Target, the stAR-related lipid transfer protein 6-like from Enteropneusta (possibly a single domain of it): MADYKAIAGETIRIVLNYVDDDEWTVHKTTKEGKVSYKKSREWDGYVYRIDTTMDCSPRTAQEIVFNKDKHLKWNKNQKEITILKTIEEGCEVRHSSSPSAMMGLISPRDFCNIFGTASFPEKDLIIVYYQTVQYETCPPRDKYVRAINYPSGTVIFPIEGEPDKCKAVVITQFDAKLRPKSLAEKFYPSVLLEYGMAMRKGAVTCA

Starting binder, a nanobody (VHH) of 113 residues: DVQLQASGGGSVQAGGSLRLSCVASQNIFKAISMGWYRQVPGSQRERVALIRTKATKIAGSVEGRFTISRDNAKNSIYLQMNNLKPEDSAVYYCRARLINDYWGQGTQVTVSS

Predicted structure:
């Protein structure tokens, strides 16, 4: 069995470093959110950043992002989530699938991820993190294109004096196996902006 | 209107100390990440220090000499600069990151040999 606790720790470290990085290229800014990107340090592609605020407590934000049933209510990019193993409370191995996209031109993708959450009171943040792992009962399947999530997560910060609001920074990097990469990369910022807005809406509708 | 106001710059001899202050408007002080940056003419702006509500990061070039701190009651962050060197001479800017980035006006630090 792989050392999932070590993988979780490394995932958290990588994500928190990106949260503090400078030199992001801004794609779009709205009143509700910002999507930006830069070259990834983990793979030959981009890492994306979504900055937004949520009209819910930090713990509610954690729950709607981490809980598989709540997550499926707001995230249109996920069709099914199956928990394959609970490593410990708040840390799971999950299989997830996406629907087909672009009127069937893009076949469904699946992921096999460690998916967890942790609170760091000394850093005043909560994280929901994930990264693709190999898992014995989750081999690639003919039904799906097996995609990869490189170290990713949603980092949630309390806002002083506003217990019913929080700030969220999403760090996401993935290879959806779409080619050519340059064409696929033109669509990702729009998809991610919609993801951020759906997450904001989920803070109210799925809590 | 000014949303971030930096002050405390000046001229000092090498080995001396300065303390920079950045006062934020209340709505900007809610920013989770604030920091200090510096720029010399003809160069890119570089990050010197970063502070979240409880966590800090200091650039390697000034580690052990500079510290960053936060005073929530005064809506302020500070950069304590000790053992200053001529290469620390620059315009220093404070920054707050919310959804958008906000920059203060610069304050000049000049360290003479």
């Amino acid at each position: 069995m792989a050392d999932y606790k070590a993988i979780a720790g490394e995932t958290i470290r990588i994500v928190l470093n990106y949260v503090d990085d400078d030199e992001w290229t801004v794609h779009k800014t709205t009143k509700e959110g910002k999507v930006s990107y830069k070259k990834s340090r983990e793979w030959d592609g981009y890492v994306y950043r979504i900055d937004t605020t949520m009209d819910c407590s930090p713990r509610t934000a954690q729950e709607i992002v981490f809980n598989k049933d709540k997550h499926l209510k707001w995230n249109k990019n996920q069709k099914e989530i199956t928990i394959l193993k609970t490593i410990e409370e708040g840390c799971e191995v999950r299989h997830s699938s996406s629907p087909s996209a672009m009127m069937g031109l893009i076949s469904p993708r699946d992921f096999c991820n460690i998916f967890g959450t942790a609170s760091f009171p000394e850093k005043d943040l909560i994280i929901v993190y994930y990264q693709t792992v190999q898992y014995e009962t989750c081999p690639p399947r003919d039904k799906y294109v097996r995609a990869i999530n490189y170290p990713s997560g949603t980092v949630i910060f309390p806002i002083e004096g506003e217990p019913d609001k929080c700030k969220a920074v999403v760090i996401t990097q993935f290879d959806a196996k779409l080619r050519p990469k340059s064409l696929a990369e033109k669509f990702y910022p729009s998809v991610l902006l919609e993801y951020g807005m759906a997450m904001r809406k989920g803070a109210v509708t799925c809590a | 209107d000014v949303q971030l106001q930096a002050s405390g710059g000046g001229s000092v001899q090498a080995g001396g100390s300065l303390r920079l202050s950045c006062v934020a408007s209340q709505n900007i002080f809610k920013a989770i990440s604030m920091g200090w940056y510096r720029q010399v003419p003809g160069s890119q702006r570089e990050r010197v220090a970063l502070i979240r509500t409880k966590a800090t990061k200091i650039a390697g070039s000034v580690e052990g000499r500079f510290t960053i701190s936060r005073d929530n009651a005064k809506n302020s962050i500070y950069l304590q600069m000790n053992n200053l060197k001529p290469e620390d001479s620059a315009v220093y800017y404070c920054r707050a990151r919310l959804i958008n980035d906000y920059w203060g006006q610069g304050t000049q630090v000049t360290v003479s040999s």

Residues are numbered sequentially along each chain, not by an antibody scheme. All structures and outcomes here come from computational prediction, and none has been checked by experiment.

The site on the target includes an acidic stretch, Asp20, Asp21 and Asp22, where a helix runs into a loop. The binder meets it with Tyr37 and Arg47 from the framework, Leu50, Arg52 and Lys57 from CDR2, and Arg95 and Arg97 from CDR3. CDR2 also reaches the target's segment from Pro121 to Asp124. CDR1 lies by the target's Phe157, Glu162 and Lys167, while CDR3 runs alongside the target's Glu32, Gly33 and Lys34.

Each variant changes the binder and is compared with the baseline, meaning the best design so far. At first this is the starting sequence.

What does Arg95→Tyr do in CDR3, where the arginine forms a salt bridge with the target's Asp22?

Result: The variant is a poorer predicted binder, and it has no reliable modelled position on the target. Tyrosine can donate a hydrogen bond but carries no positive charge, so losing the ion pair is the likely cost.

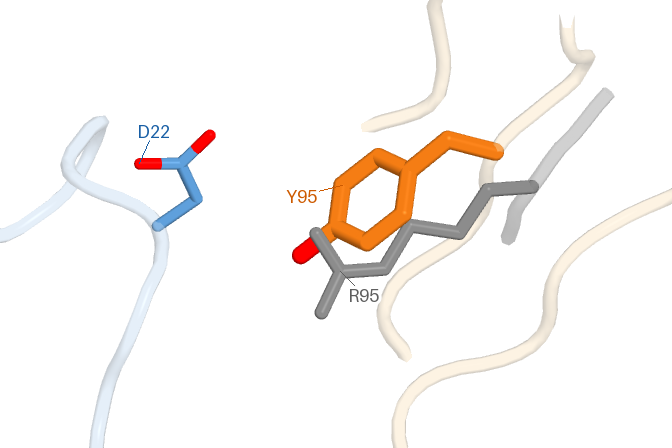
Arg95→Tyr beside the target's Asp22, with the old side chain in gray, the new one in orange and target residues in blue. Throughout, dashed lines are the polar contacts of just the one model drawn; the text goes by what most predictions agree on, which may be fewer bonds.

How does Asp101→Phe fare, replacing a CDR3 residue that only grazes the target's Lys34?

Result: The calculation disfavors it and leaves the binding mode uncertain. So light a contact explains little, though the aspartate may offer long-range attraction to the lysine or help shape CDR3.

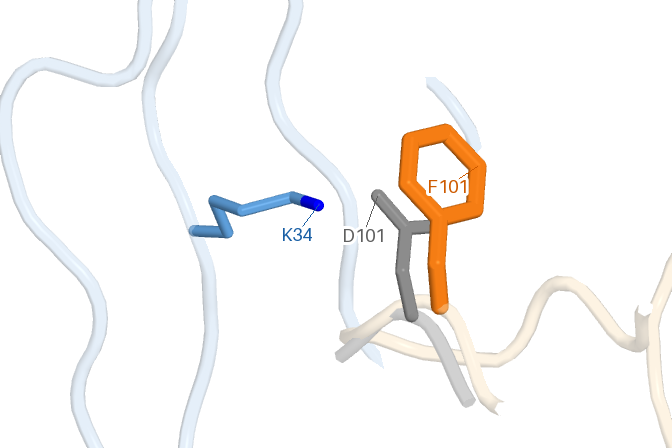
Asp101→Phe with the target's Lys34.

What about Asp101→Thr, which puts a small polar side chain at the same marginal contact with the target's Lys34?

Result: This too is predicted to destabilize the complex, with no dependable placement of the binder. Since both a large and a small replacement do worse, bulk is an unlikely explanation. The aspartate's charge or its structural role seems more relevant.

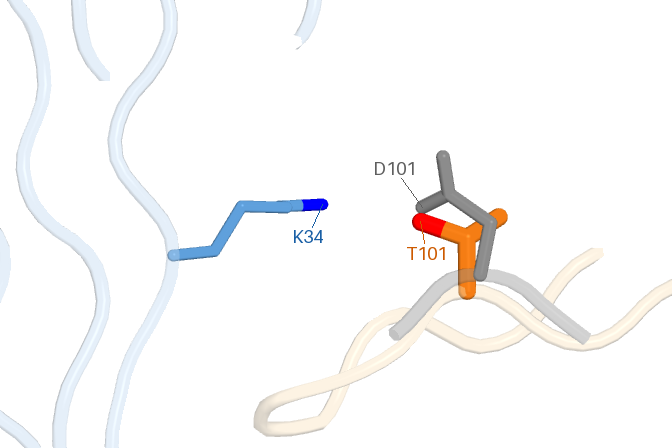
Asp101→Thr, laid onto the earlier design's pose, with the target's Lys34.

Can Arg52→Lys stand in for the CDR2 arginine that pairs with the target's Asp20?

Result: The lysine variant is a poorer predicted binder, and its docking is unresolved. The positive charge remains, which suggests that arginine's reach or its flat guanidinium group, able to donate several hydrogen bonds, matters here.

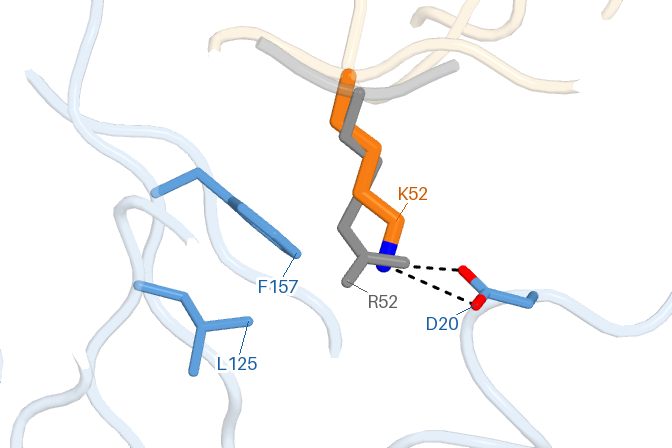
Arg52→Lys with the target's Asp20, Leu125 and Phe157.

What follows from Arg97→Lys in CDR3? The arginine forms a salt bridge with the target's Asp22 and a hydrogen bond to the backbone of Asp21, while lying near the target's positive Lys34 and Arg49.

Result: The substitution is disfavored, and the model cannot settle on an arrangement for the complex. A single lysine amino group is probably less able than a guanidinium to engage a carboxylate and the neighboring backbone together.

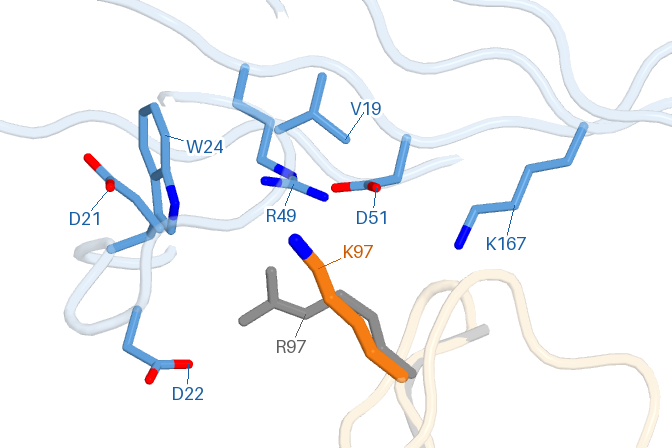
Arg97→Lys, laid onto the earlier design's pose, with target residues including Asp21, Asp22 and Arg49.

What is the effect of Leu50→Ser, at a CDR2 position that rests against the target's Asp20?

Result: Serine is predicted to destabilize the complex, and no trustworthy pose emerges. It may leave a gap where leucine covers the aspartate and shelters the surrounding salt bridges from water.

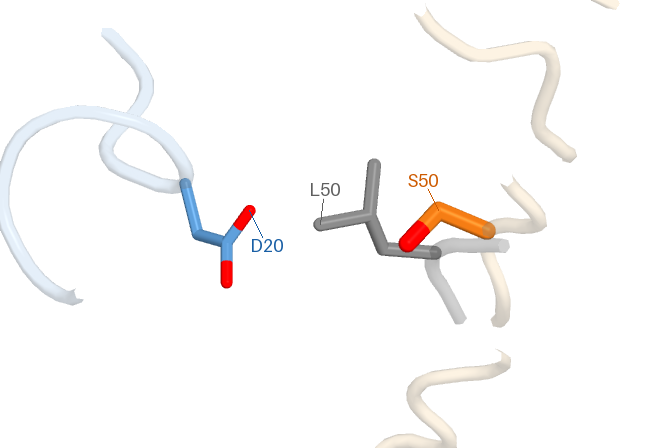
Leu50→Ser with the target's Asp20.

And Leu50→Tyr, which brings an aromatic ring to that contact with the target's Asp20?

Result: Again the variant is a poorer predicted binder whose position is uncertain. With both a smaller and a larger side chain disfavored, the space seems to suit leucine's size and nonpolar character.

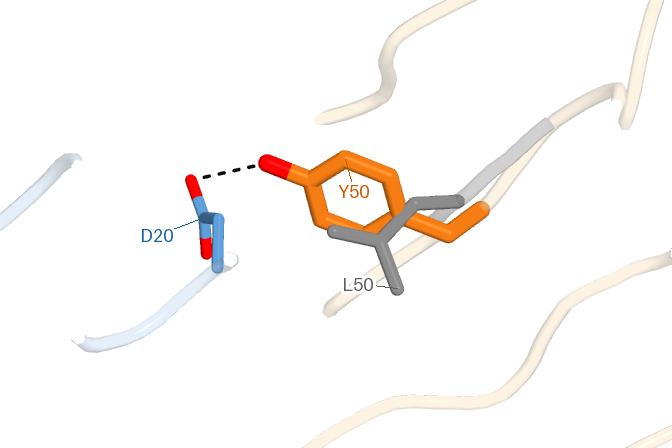
Leu50→Tyr with the target's Asp20.

What happens with Ile32→Val in CDR1, where isoleucine sits against the target's Phe157 and Lys167?

Result: The calculation rates the two about equally, so isoleucine stays. Valine is a similar branched side chain with one carbon fewer and may fill much the same role. The variant's pose is unreliable, however, so its contacts cannot be confirmed.

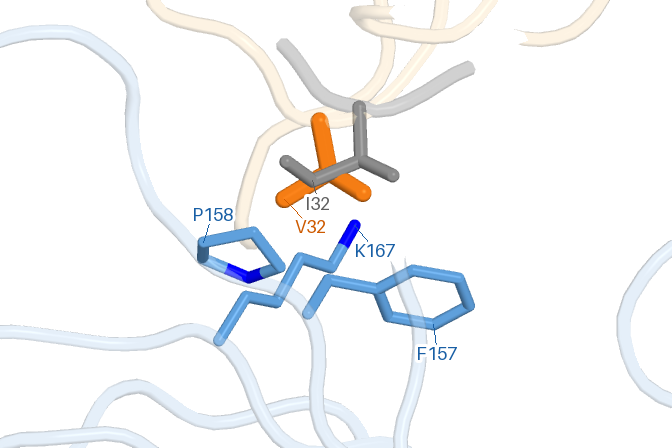
Ile32→Val with the target's Phe157, Pro158 and Lys167.

How does the complex respond to Lys30→Phe, given that this CDR1 lysine forms a salt bridge with the target's Glu162?

Result: Phenylalanine is disfavored by the calculation, which finds no convincing way to dock the variant. A neutral ring cannot replace the ion pair with this loop glutamate, and that probably accounts for the loss.

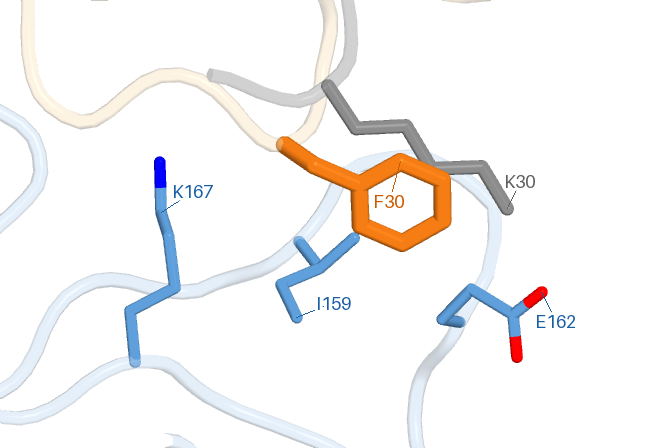
Lys30→Phe with the target's Ile159, Glu162 and Lys167.

What does Asn100→Pro do in CDR3, where asparagine just brushes the target's Thr29 and Lys34?

Result: The variant is a far better predicted binder and becomes the baseline. Proline itself makes only faint contact with the target's Thr29, but its neighbors shift. The binder's Leu98 gains a backbone hydrogen bond to the target's Lys34, while the binder's Ile99 loses its own and gains contact with the target's Asp51. In CDR2, Lys54 now also touches the target's Lys123. Proline restricts backbone rotation, so it plausibly holds CDR3 in a shape that fits the site.

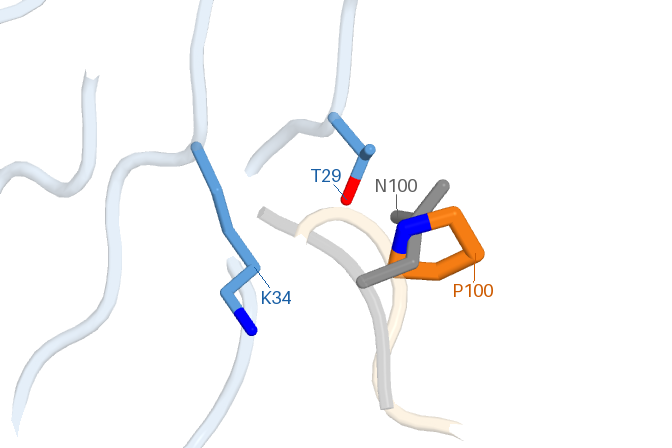
Asn100→Pro with the target's Thr29 and Lys34.

With Pro100 in place, what comes of Arg95→Ala, which shortens the side chain that pairs with the target's Asp22?

Result: It is predicted to destabilize the complex. Alanine keeps no consistent contact with the target. Elsewhere, the binder's Ala31 backbone and Asn72 gain hydrogen bonds to the target's Lys167 and Glu160, respectively, and the binder's Ile32 reaches the target's Val169. These gains apparently do not offset the missing salt bridge, which fits the tyrosine result.

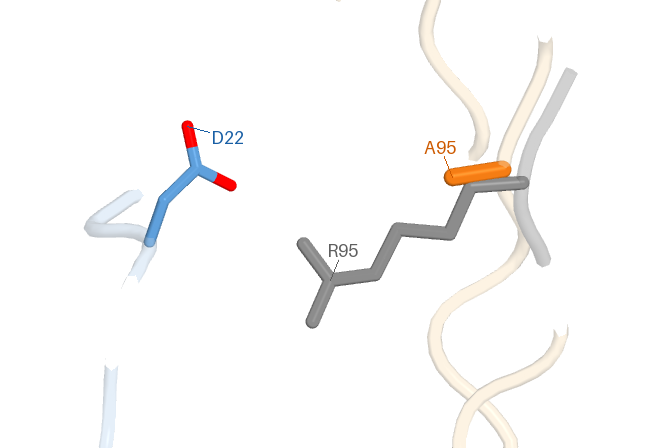
Arg95→Ala with the target's Asp22.

How does Lys54→Asp turn out in CDR2, where lysine lies along the target's Glu122, Lys123 and Asp124?

Result: This is a far poorer predicted binder, with no well-defined placement on the target. The substitution removes a long contacting side chain and puts a negative charge near the target's Glu122 and Asp124. Lost packing and repulsion may both contribute.

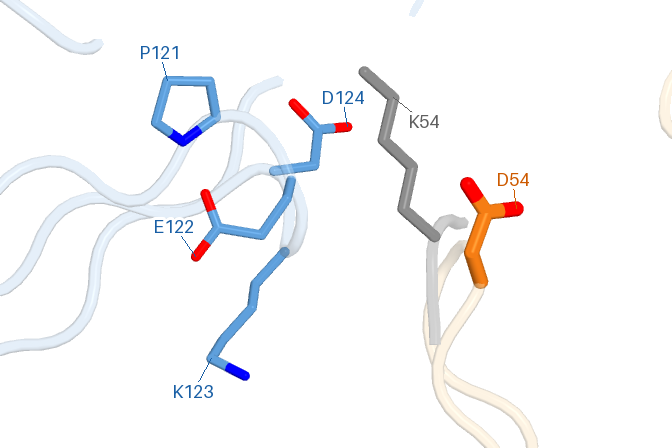
Lys54→Asp with the target's Pro121, Glu122, Lys123 and Asp124.

What does the charge reversal Arg97→Glu bring? In this baseline the arginine bonds to the backbone of the target's Val19 and Asp21 and pairs with Asp22, but sits close to the target's like-charged Arg49.

Result: The calculation disfavors the reversal. Glutamate does form a salt bridge with the target's Arg49, but it comes near the target's Asp51 and gives up the arginine's bonds. The binder's Arg47 also loses its salt bridge to the target's Asp22, and the binder's Arg95 ends up near the target's Lys34. New backbone hydrogen bonds from the binder's Lys30 and Ala31 to the target's Lys167 do not make up the difference. Together with the lysine variant, this suggests that arginine's bonding network outweighs its one awkward neighbor.

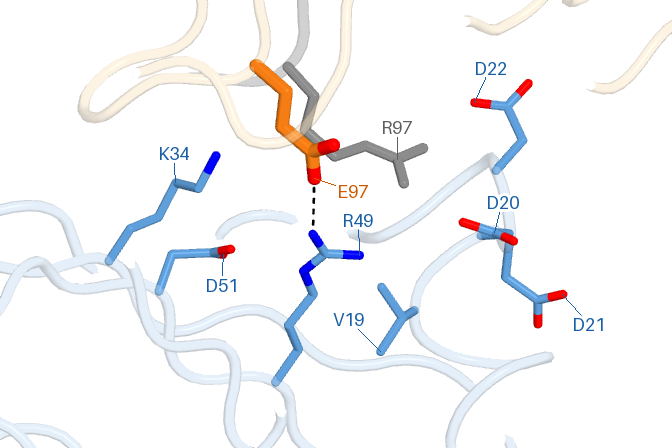
Arg97→Glu with target residues including Val19, Asp21, Asp22, Arg49 and Asp51.

What about Leu98→Asp in CDR3, where leucine engages the target through a backbone hydrogen bond to Lys34?

Result: Aspartate is predicted to stabilize the complex, and the baseline now carries Leu98→Asp + Asn100→Pro. The backbone bond remains, and the new carboxylate forms a salt bridge with the target's Lys167. The binder's Lys30 gains a backbone hydrogen bond to that same lysine, and the binder's Ile99 recovers its backbone bond to the target's Lys34. The gain likely comes from giving a nearby positive charge a partner while keeping the main-chain contact.

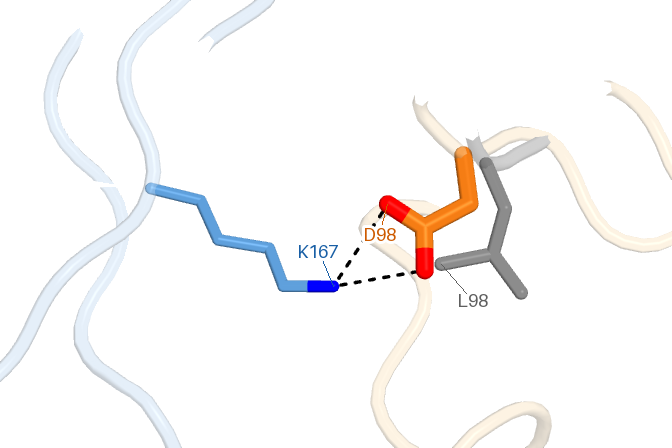
Leu98→Asp with the target's Lys167.

What is the effect of Ala31→Gly, at a CDR1 position only lightly in contact with the target's Lys167?

Result: The glycine variant is a poorer predicted binder. The light contact persists and the binder's Ile32 picks up the target's Val169, but backbone hydrogen bonds disappear between the binder's Lys30 and the target's Lys167, and between the binder's Ile99 and the target's Lys34. Glycine's extra flexibility may loosen CDR1.

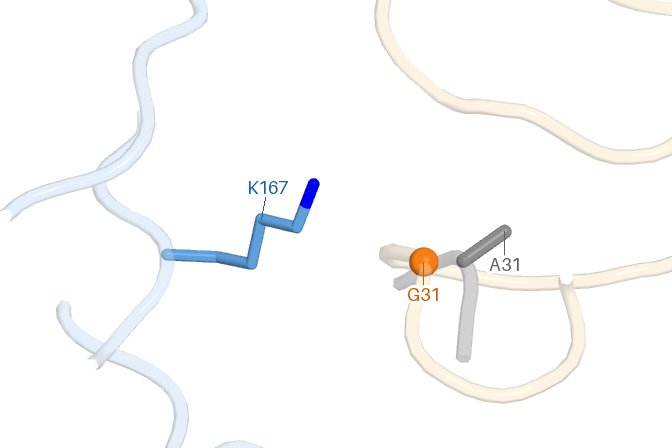
Ala31→Gly with the target's Lys167.

How does Arg52→Lys fare on the present baseline, where the arginine still pairs with the target's Asp20?

Result: It is disfavored here as well. This time the lysine can be seen lying against the target's Asp20 and keeping the salt bridge. However, the binder's Lys54 loses contact with the target's Lys123, and the binder's Ile99 loses its backbone bond to the target's Lys34. Arginine's geometry may help seat the whole binder in a way that charge alone does not.

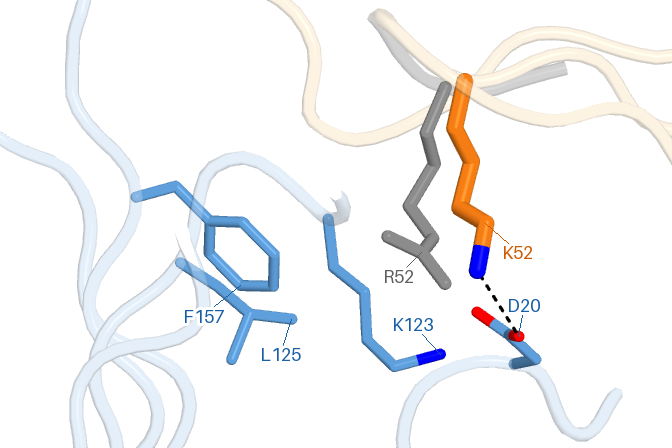
Arg52→Lys with the target's Asp20, Lys123, Leu125 and Phe157.

What follows from Lys30→Leu? The lysine now leans on the target's Ile159, pairs with Glu162 and makes a backbone hydrogen bond to Lys167.

Result: Leucine is predicted to destabilize the complex. Of those contacts only the backbone bond survives, and the binder's Ile99 also loses its backbone bond to the target's Lys34. As with phenylalanine, a hydrophobic side chain seems unable to compensate for the lost charge.

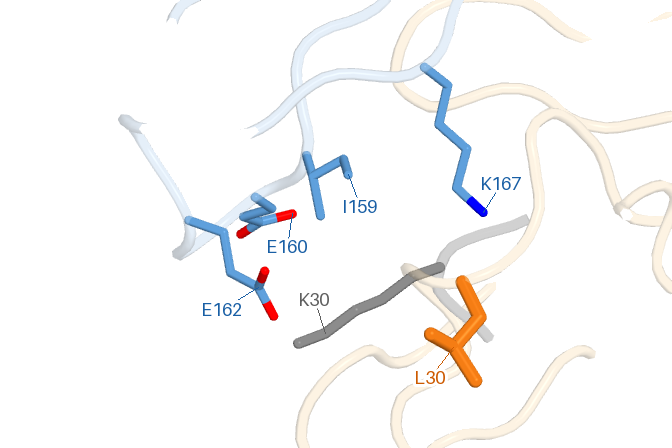
Lys30→Leu with the target's Ile159, Glu160, Glu162 and Lys167.

What does Ile99→Ser do in CDR3, where isoleucine nestles against the target's Glu32, Gly33, Asp51 and Thr52 and makes a backbone hydrogen bond to Lys34?

Result: The calculation favors the baseline over this variant. Serine hydrogen-bonds to the backbone of the target's Lys34 but retains packing only with Gly33, and the binder's Lys30 loses its backbone bond to the target's Lys167. Although the surroundings are polar, filling the space appears to be worth more than adding a hydroxyl.

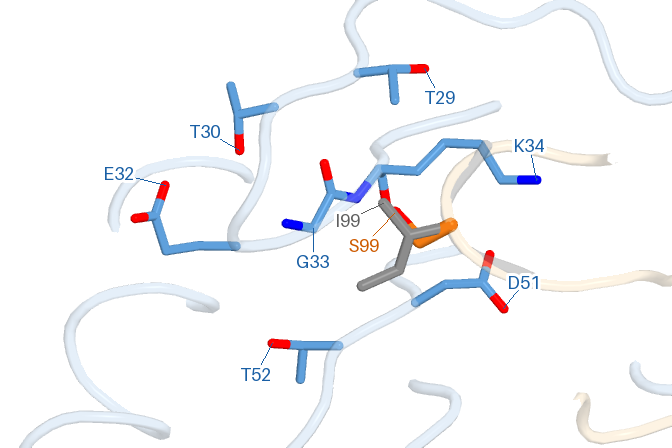
Ile99→Ser with target residues including Glu32, Gly33, Lys34, Asp51 and Thr52.

The best design overall is Leu98→Asp + Asn100→Pro. It is a far better predicted binder than the starting nanobody, and its interface is modelled with confidence.

Its sequence: DVQLQASGGGSVQAGGSLRLSCVASQNIFKAISMGWYRQVPGSQRERVALIRTKATKIAGSVEGRFTISRDNAKNSIYLQMNNLKPEDSAVYYCRARDIPDYWGQGTQVTVSS

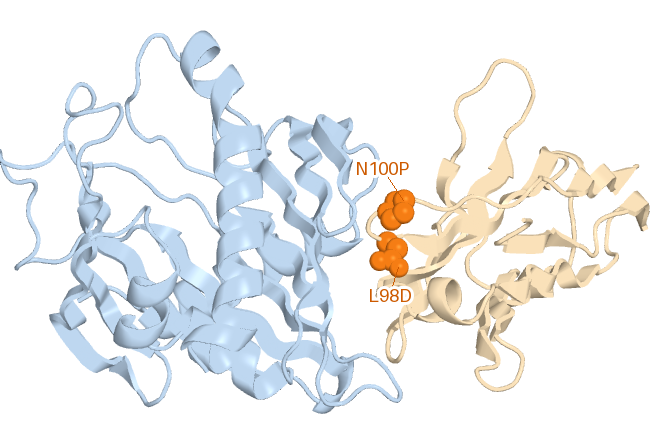
The whole final complex, with the target in pale blue, the binder in pale orange and the side chains that differ from the start as orange spheres.

Against this target, the predictions favor positive side chains around the acidic Asp20 to Asp22 stretch. In the binder, that means arginine at 52, 95 and 97, with Leu50 fitting against the target's Asp20. The binder's Tyr37, Arg47 and Lys57 also engage this stretch, and Thr53 touches the target's Asp124, though none of these was varied. Lysine is preferred at binder position 54, beside the target's Glu122 and Asp124, and at 30, opposite the target's Glu162.

In the rest of CDR3, the predictions favor an aspartate at 98 to pair with the target's Lys167, a bulky branched isoleucine at 99, a proline at 100 that probably sets the loop's shape, and the original aspartate at 101. In CDR1, they favor alanine at 31 and rate isoleucine and valine similarly at 32, with less certainty about valine's fit.

The predictions argue against neutralizing or reversing the binder's positive charges at the positions tested, or treating lysine as equivalent to arginine at 52 and 97. They also disfavor serine or tyrosine at 50, serine at 99 and glycine at 31. Light contact is no guarantee that a position is unimportant, since changes at 31, 100 and 101 all alter predicted binding.